A patch of helical surface that mixes hydrocarbon side chains with acids and amides asks two things of a binder: it must cover the oily groups, and it must leave the polar ones either a partner or access to water. Our target, a bacterial outer membrane protein of the OmpH family, presents such a patch, and our binder is a nanobody. All the structures and outcomes here are computed, and none is measured.

The target sequence: MKKLLTILSLSALLMTTAAYAAPEAQKIAVVDIQKVVAASSQVKALKASQDAKNKELTAFIKNAQADVNKQTDAKKKKSLAESYEKQLKQKREANVKEYTTKLKAADANITAQIGKKATELGYTMVLPKSAVVWGGDDITDTILKVIK

The starting nanobody: EVQLVESGGGLVQPGGSLTLSCAASGFTFSDRIFAWYRQAPGKKRELVAGINIGGGTAFMDSVKGRFTISRDNAKNSVYLQMNSLRAEDTAVYYCATTSLLGILPMVLEGAIELWGQGTLVTVSS

Co-folded model of the target and the binder:
Amino acid sequence: MKKLLTILSLSALLMTTAAYAAPEAQKIAVVDIQKVVAASSQVKALKASQDAKNKELTAFIKNAQADVNKQTDAKKKKSLAESYEKQLKQKREANVKEYTTKLKAADANITAQIGKKATELGYTMVLPKSAVVWGGDDITDTILKVIK
Amino acid sequence: EVQLVESGGGLVQPGGSLTLSCAASGFTFSDRIFAWYRQAPGKKRELVAGINIGGGTAFMDSVKGRFTISRDNAKNSVYLQMNSLRAEDTAVYYCATTSLLGILPMVLEGAIELWGQGTLVTVSS
Repeated sequence: MKKLLTILSLSALLMTTAAYAAPEAQKIAVVDIQKVVAASSQVKALKASQDAKNKELTAFIKNAQADVNKQTDAKKKKSLAESYEKQLKQKREANVKEYTTKLKAADANITAQIGKKATELGYTMVLPKSAVVWGGDDITDTILKVIK
Repeated sequence: EVQLVESGGGLVQPGGSLTLSCAASGFTFSDRIFAWYRQAPGKKRELVAGINIGGGTAFMDSVKGRFTISRDNAKNSVYLQMNSLRAEDTAVYYCATTSLLGILPMVLEGAIELWGQGTLVTVSS
């Protein structure tokens, strides 16, 4: 009788604990993503690279137009223009691919930096501040101190 | 043929409401992020609201609680419901989209691939 009551009491405690398998307490941070992105040196470098690529395309177009305008033979003029149009398309496609690759890398890196710092501070979730009407601990300033 | 066309702008009194619509054509709608930007006279264009492919949304601070953004994949349309309008909401509103995914495309203007022509919203007594 005494051992049966002890077993039932321990099983009831274990089953009660398992039945209440307590949800992990959520500690939620909010971050102003616009401020963090604006402070990122990686994003600033990406913008500078995009500006440089745009300047290169502008110069290419200007030089291509000048070369086409110098041709007097109508067939050669058309062929040259078509060649430059193909080259321009290829350059734009390469630039978009490069930008897209770098943007995805920057997104992953910034997300990882936010996640790493939030985890160190004991948070279980980070929400963009723009999506939250009220609540959460705002850790934007702490993130700004470490973001790259 | 690839385009975004905004509509629903106009003159409204302070405290009023407007619904902006953005009709998309010439591309697959459901796998893109959409955003509304606005540009007031003499100011830089600014992000107002964004919506990702899963329906997650983000808003600039000054419009939170007043504006909502939604998408209808069946109608290839994005909507901006603007309530409790203020004089400072006066601007040209632009629909914008990108196929790029993640947090950066929702806040970084340079990630936008396609812009509409804009619709004017005037909030005046």

Residues are numbered sequentially along each chain, without an antibody numbering scheme. At the start, the binder's CDR3 loop lies against the helices. Its Leu104 nestles among target Val37, Val43, Leu103, Ala106, Asp107 and Ile110, and the backbones of binder Ile103 and Leu104 hydrogen-bond to target Asp107. Binder Phe59 in CDR2 and Lys64 in the framework meet the stretch around target Ser130. Each candidate is built on, and compared with, the best sequence so far, which we call the working design.

## Candidate 1: T57A/L101Y

With T57A in CDR2 and L101Y in CDR3, the modelled interaction gets stronger, and both enter the working design. Before and after, position 57 only grazes target Ala131, and position 101 target Asp107. The differences lie elsewhere: binder Ala58 settles against target Ser130 and Ala131, and binder Pro105 against target Leu103, while binder Gly110 loses its backbone hydrogen bond to target Tyr99. The benefit may be indirect, and we cannot assign it to either substitution.

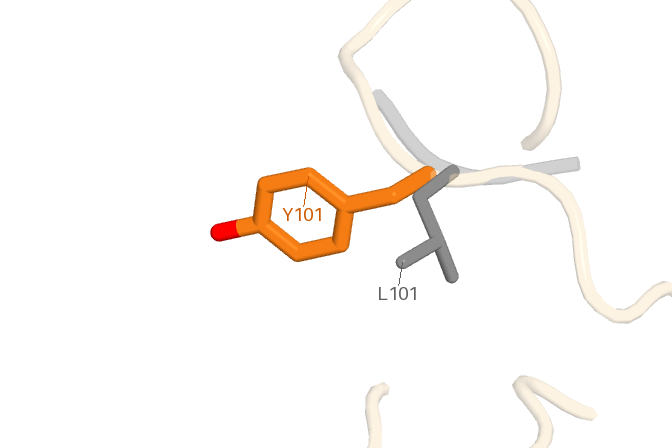
L101Y, with the old side chain gray and the new one orange; target residues are blue in close-ups, but none is near enough to appear here. These views use one predicted model apiece and draw its polar contacts as dashes; only those that persist from model to model count as bonds in the text.

## Candidate 2: I103R/A111V

The CDR3 pair I103R/A111V is expected to hurt badly and is set aside. In the working design, binder Ile103 rests on target Ile110, while binder Ala111 brushes target Tyr99 and Leu103. The variant cannot be placed reliably, so its contacts are unknown. A charge beside a hydrophobic surface could be responsible, as could extra bulk at 111.

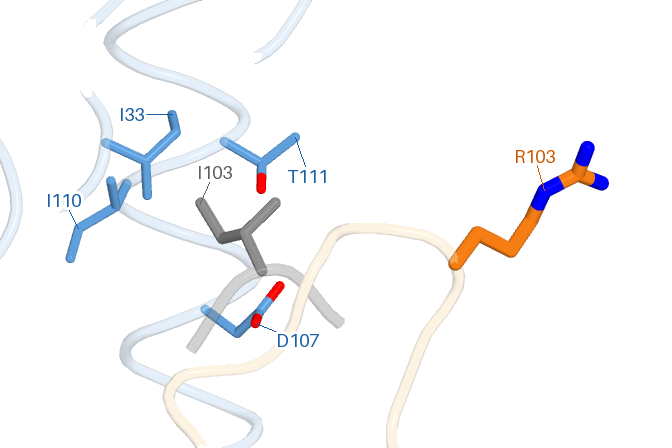
I103R, overlaid on the earlier design's pose, with target Ile33, Asp107, Ile110 and Thr111.

## Candidate 3: L100A

L100A, alone in CDR3, sharply reduces predicted binding, so leucine stays. Binder Leu100 makes only glancing contact with target Thr100 and Leu103, yet trimming it to a methyl group leaves no trustworthy bound arrangement. Such light contacts hardly explain the loss; perhaps the leucine also supports the loop's shape.

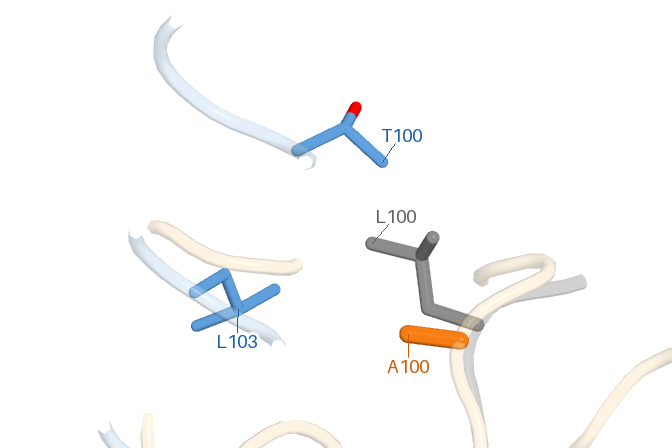
L100A beside target Thr100 and Leu103.

## Candidate 4: L108N/G110R

L108N/G110R, again in CDR3, is expected to be a much weaker binder and is dropped. Binder Leu108 lies against target Val37 and Val43, and binder Gly110 skims target Gln50 and Tyr99. The variant's position is uncertain. An amide is plausibly a poor partner for valines, and arginine needs far more room than glycine, but we cannot separate these effects.

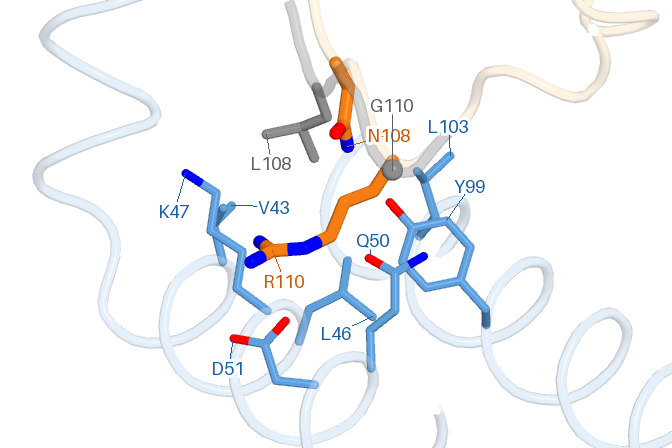
L108N/G110R, laid onto the earlier pose, with target Val43, Leu46, Lys47, Gln50, Asp51, Tyr99 and Leu103.

## Candidate 5: F59Y/G110D

Combining F59Y in CDR2 with G110D in CDR3 leaves predicted binding essentially unchanged, and the working design stands. Binder Tyr59 keeps the backbone-to-backbone hydrogen bond that phenylalanine makes with target Ser130. Binder Asp110 leans on target Tyr99, which glycine scarcely reaches. Closer contact, then, need not bring a net gain.

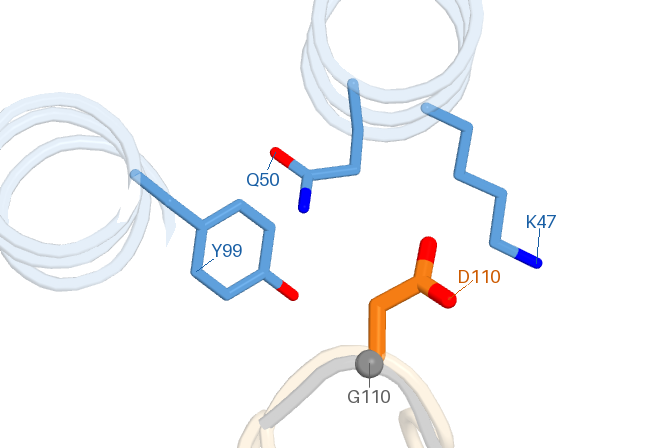
G110D with target Lys47, Gln50 and Tyr99.

## Candidate 6: F59Q

With F59Q in CDR2, the modelled interaction gets weaker, and phenylalanine is retained. The backbone hydrogen bond to target Ser130 fades to a light touch. Binder Lys64 also loses its packing against that serine, and binder Val107 its packing against target Gln34. Since tyrosine preserves the bond and glutamine does not, an aromatic ring may help hold this backbone in position.

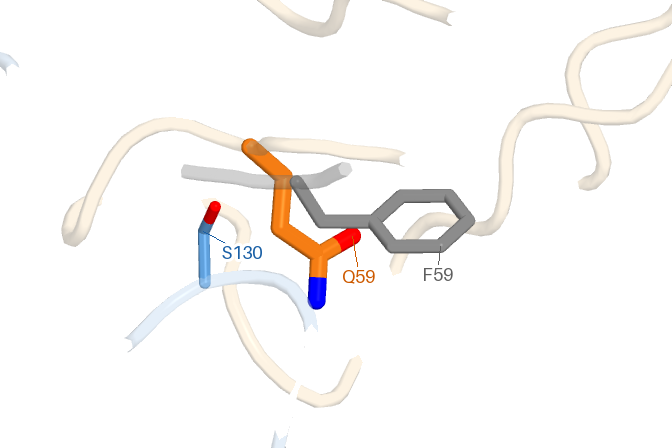
F59Q next to target Ser130.

## Candidate 7: V107F

V107F in CDR3 improves predicted binding and joins the working design. Binder Phe107 meets the same partners as valine, target Ile33, Gln34 and Val37, and its broad ring probably covers this largely nonpolar patch more fully. The surroundings adjust too. Binder Leu108 gains packing against target Leu103, and binder Ala57 replaces Phe59 in making a backbone hydrogen bond to target Ser130. Binder Ala58 gives up its packing against target Ser130 and Ala131.

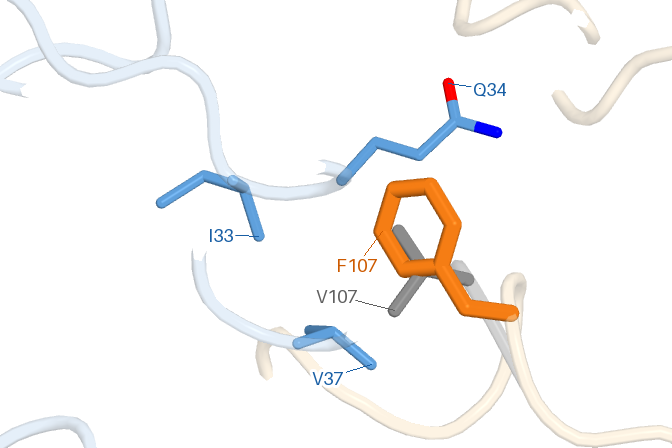
V107F with target Ile33, Gln34 and Val37.

## Candidate 8: I103N

Predicted binding falls steeply with I103N in CDR3, which is not kept. Binder Ile103 hydrogen-bonds to target Asp107 through its backbone, as asparagine could in principle, yet no dependable complex emerges. This single substitution shows that the side chain matters to the prediction, perhaps because its branched hydrocarbon shape seats the backbone beside the acid.

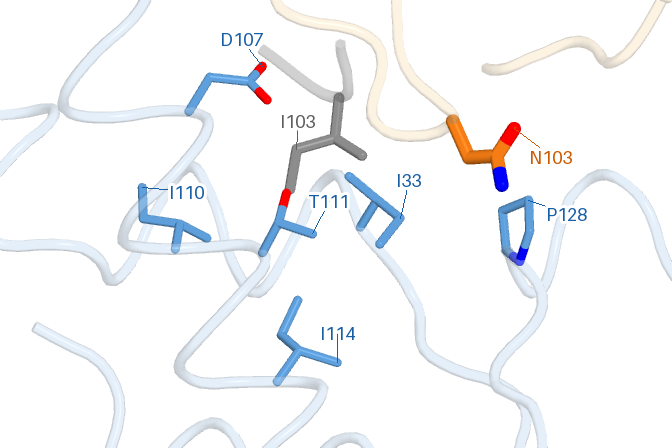
I103N, superimposed on the earlier pose, with target Ile33, Asp107, Ile110, Thr111, Ile114 and Pro128.

## Candidate 9: A58Y/Y101L

A58Y in CDR2, together with Y101L in CDR3, is expected to help, and both are carried forward. Binder Ala58 has no steady partner, whereas Tyr58 lies against target Gln34 and hydrogen-bonds to it, a natural pairing for a polar aromatic and an amide. Position 101 returns to leucine and still only grazes target Asp107. The new contact is a tempting explanation, although the pairing prevents us from crediting Tyr58 alone.

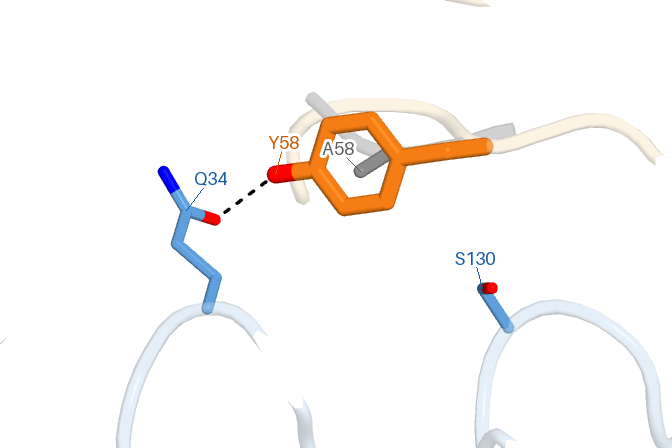
A58Y with target Gln34 and Ser130.

## Candidate 10: Y58N/I112K

Y58N in CDR2 and I112K in CDR3 leave the modelled interaction about as strong as before, and neither is adopted. Binder Asn58 keeps only a faint contact with target Gln34, and position 112 has no steady partner as either residue. Meanwhile, binder Ile103 gains packing against target Ile33, and binder Leu108 against target Val43. These gains may compensate, or the tyrosine's hydrogen bond may be worth little.

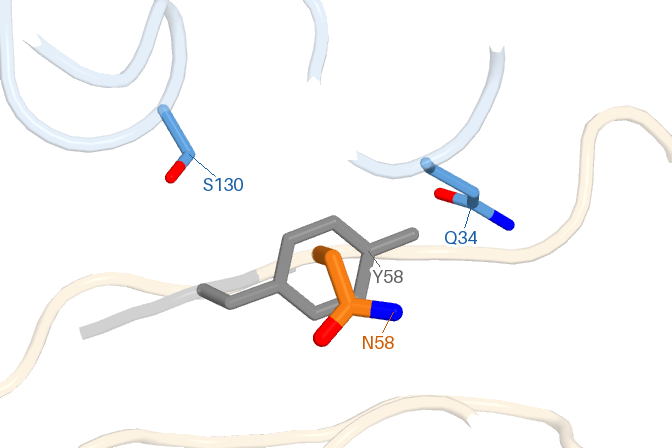
Y58N with target Gln34 and Ser130.

## Candidate 11: A57V/G102R

A57V in CDR2 plus G102R in CDR3 gives what is expected to be a far weaker binder, so we keep the working design. Binder Ala57 lightly touches target Ser130, as binder Gly102 does target Asp107. Arginine might seem a good match for that acid, but the variant finds no convincing placement. Either site may need a small residue; the contacts do not settle it.

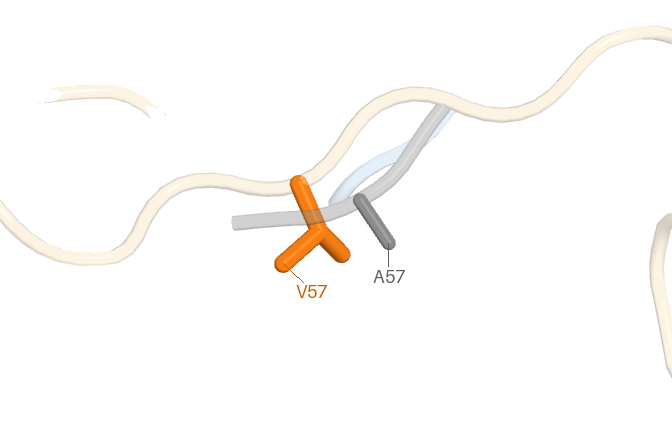
A57V, with no target residue close enough to be drawn.

## Candidate 12: L104V/A111V

The modelled interaction gets much weaker with L104V/A111V, and this CDR3 pair is discarded. Binder Leu104 reaches among target Val37, Val43, Ala106, Asp107 and Ile110, while binder Ala111 just meets target Tyr99 and Leu103. We have no reliable new contacts to inspect. Valine is shorter than leucine and may leave the hollow underfilled, but A111V could also account for the loss.

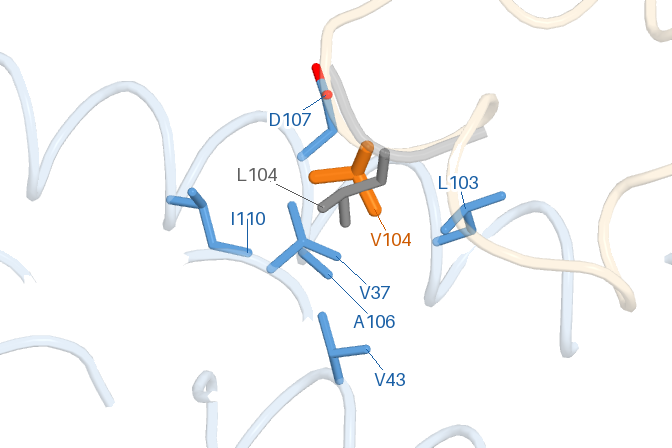
L104V among target Val37, Val43, Leu103, Ala106, Asp107 and Ile110.

## Candidate 13: G102Y/P105L

G102Y/P105L in CDR3 greatly reduces predicted binding and goes no further. Binder Gly102 sits at the edge of target Asp107, and binder Pro105 presses on target Leu103; how the variant would sit is unresolved. Glycine permits unusual backbone angles and proline restricts them, so replacing both may reshape the loop.

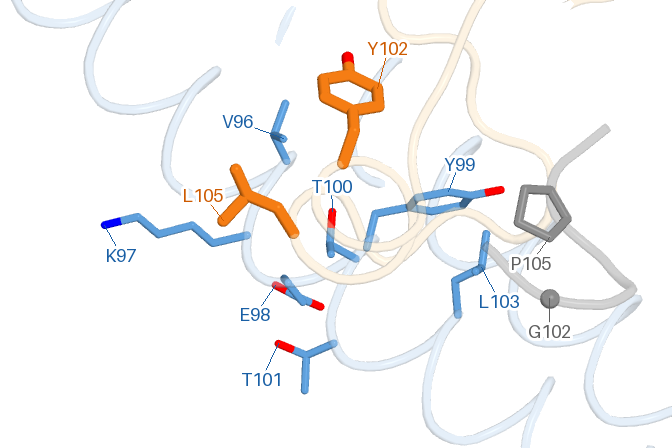
G102Y/P105L, laid onto the earlier pose, with target Val96, Lys97, Glu98, Tyr99, Thr100, Thr101 and Leu103.

## Candidate 14: I103S/A111V

I103S/A111V in CDR3 is expected to hurt severely, and the working design holds. Binder Ile103 contacts target Ile110 and bonds through its backbone to target Asp107, and neither contact can be established for the variant. Small, polar serine offers little hydrophobic surface, although the accompanying valine, at a site near target Tyr99 and Leu103, again clouds the cause.

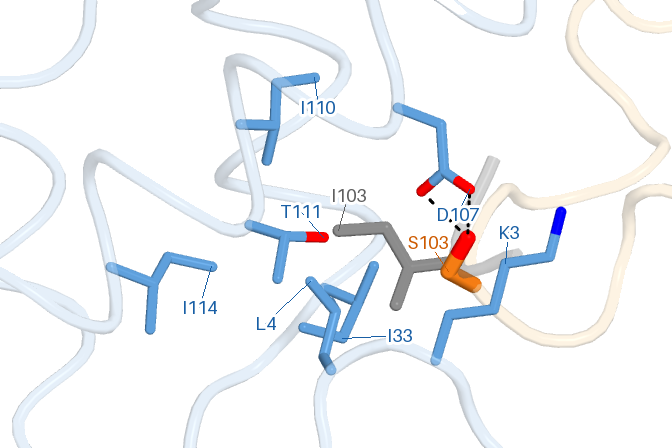
I103S with target Lys3, Leu4, Ile33, Asp107, Ile110, Thr111 and Ile114.

## Candidate 15: I103L/G110P

For I103L/G110P, both in CDR3, predicted binding is heavily reduced, and neither is retained. No clear binding geometry remains. Leucine preserves the hydrocarbon character facing target Ile110 but moves the branch point. Proline constrains the backbone where binder Gly110 skirts target Gln50 and Tyr99. Either could be disruptive, so we cannot say whether leucine alone would be tolerated.

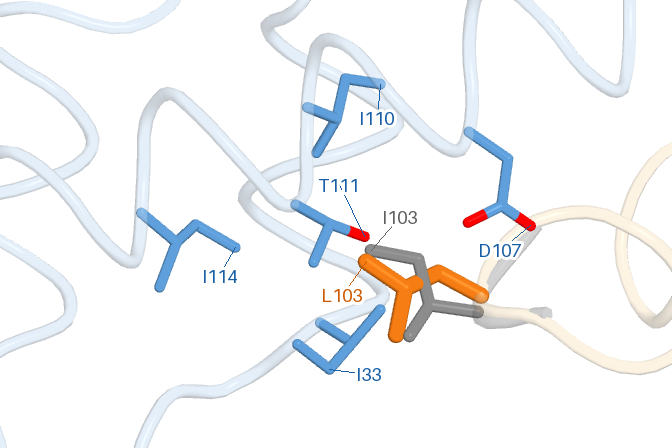
I103L with target Ile33, Asp107, Ile110, Thr111 and Ile114.

## Candidate 16: L100W/I103D

The CDR3 variant L100W/I103D is expected to bind far more weakly and is left behind. Binder Leu100 now rests against target Leu103, and binder Ile103 against target Ile110, but their replacements cannot be located with confidence. Tryptophan may be too bulky, and aspartate would bring a negative charge near target Asp107.

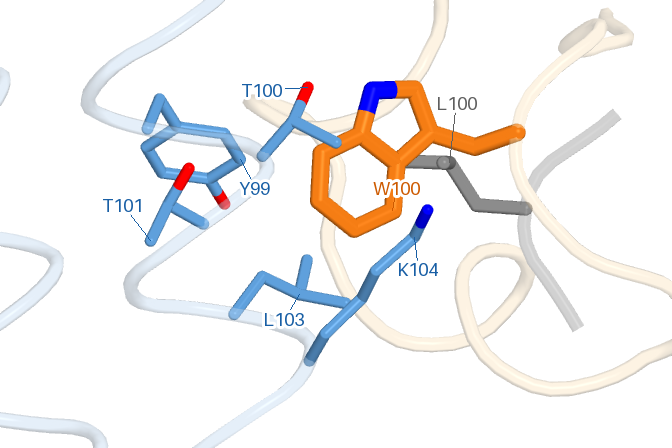
L100W, overlaid on the earlier pose, with target Tyr99, Thr100, Thr101, Leu103 and Lys104.

## Candidate 17: A111I

A111I by itself makes the modelled interaction far weaker, so alanine remains in CDR3. Binder Ala111 only brushes target Tyr99 and Leu103, yet enlarging it leaves no credible docked structure. There may be little room here, or the loop may not accept a side chain branched next to the backbone. By inference, A111V could have contributed to the losses in candidates 2, 12 and 14.

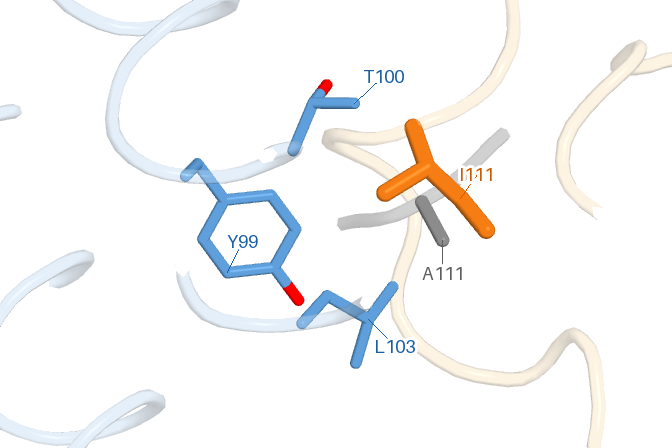
A111I with target Tyr99, Thr100 and Leu103.

## The resulting design

The best design overall is candidate 9, which differs from the start by T57A/A58Y/V107F. It is expected to be a much stronger binder than the starting nanobody, and its interface is predicted with moderate confidence.

Its sequence: EVQLVESGGGLVQPGGSLTLSCAASGFTFSDRIFAWYRQAPGKKRELVAGINIGGGAYFMDSVKGRFTISRDNAKNSVYLQMNSLRAEDTAVYYCATTSLLGILPMFLEGAIELWGQGTLVTVSS

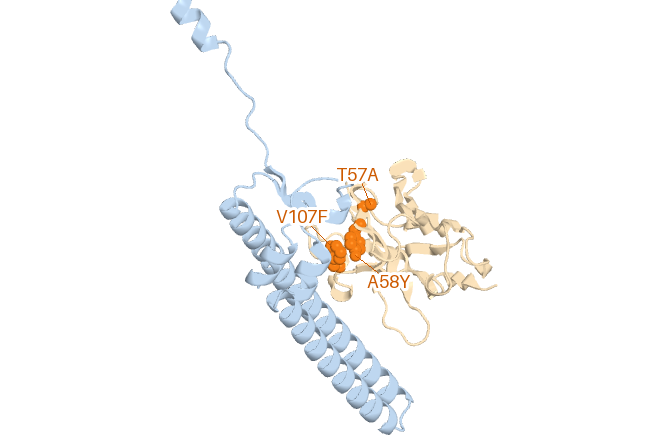
The whole final complex, with the target pale blue, the binder pale orange and the side chains that differ from the start as orange spheres.

What does this target want? The predictions favor a hydrophobic CDR3 that covers the helices while offering its backbone to target Asp107. Binder Leu104 sits at the centre, with binder Ile103 against target Ile110, and binder Leu100, Pro105 and Leu108 against target Leu103. Phenylalanine at binder position 107, over target Ile33, Gln34 and Val37, provides the only gain traced to a single substitution. In CDR2, the predictions favor an aromatic residue at 59; the case for Ala57 and Tyr58 is less direct, since each arrives with another change.

They argue most clearly against shrinking binder Leu100, making binder Ile103 polar and adding branched bulk at binder Ala111. Paired substitutions also suggest caution about shortening binder Leu104, making Leu108 polar, replacing Gly102 or Pro105, or putting arginine or proline at 110. The favored loop keeps substantial nonpolar side chains against the helices and small residues where its shape may depend on them.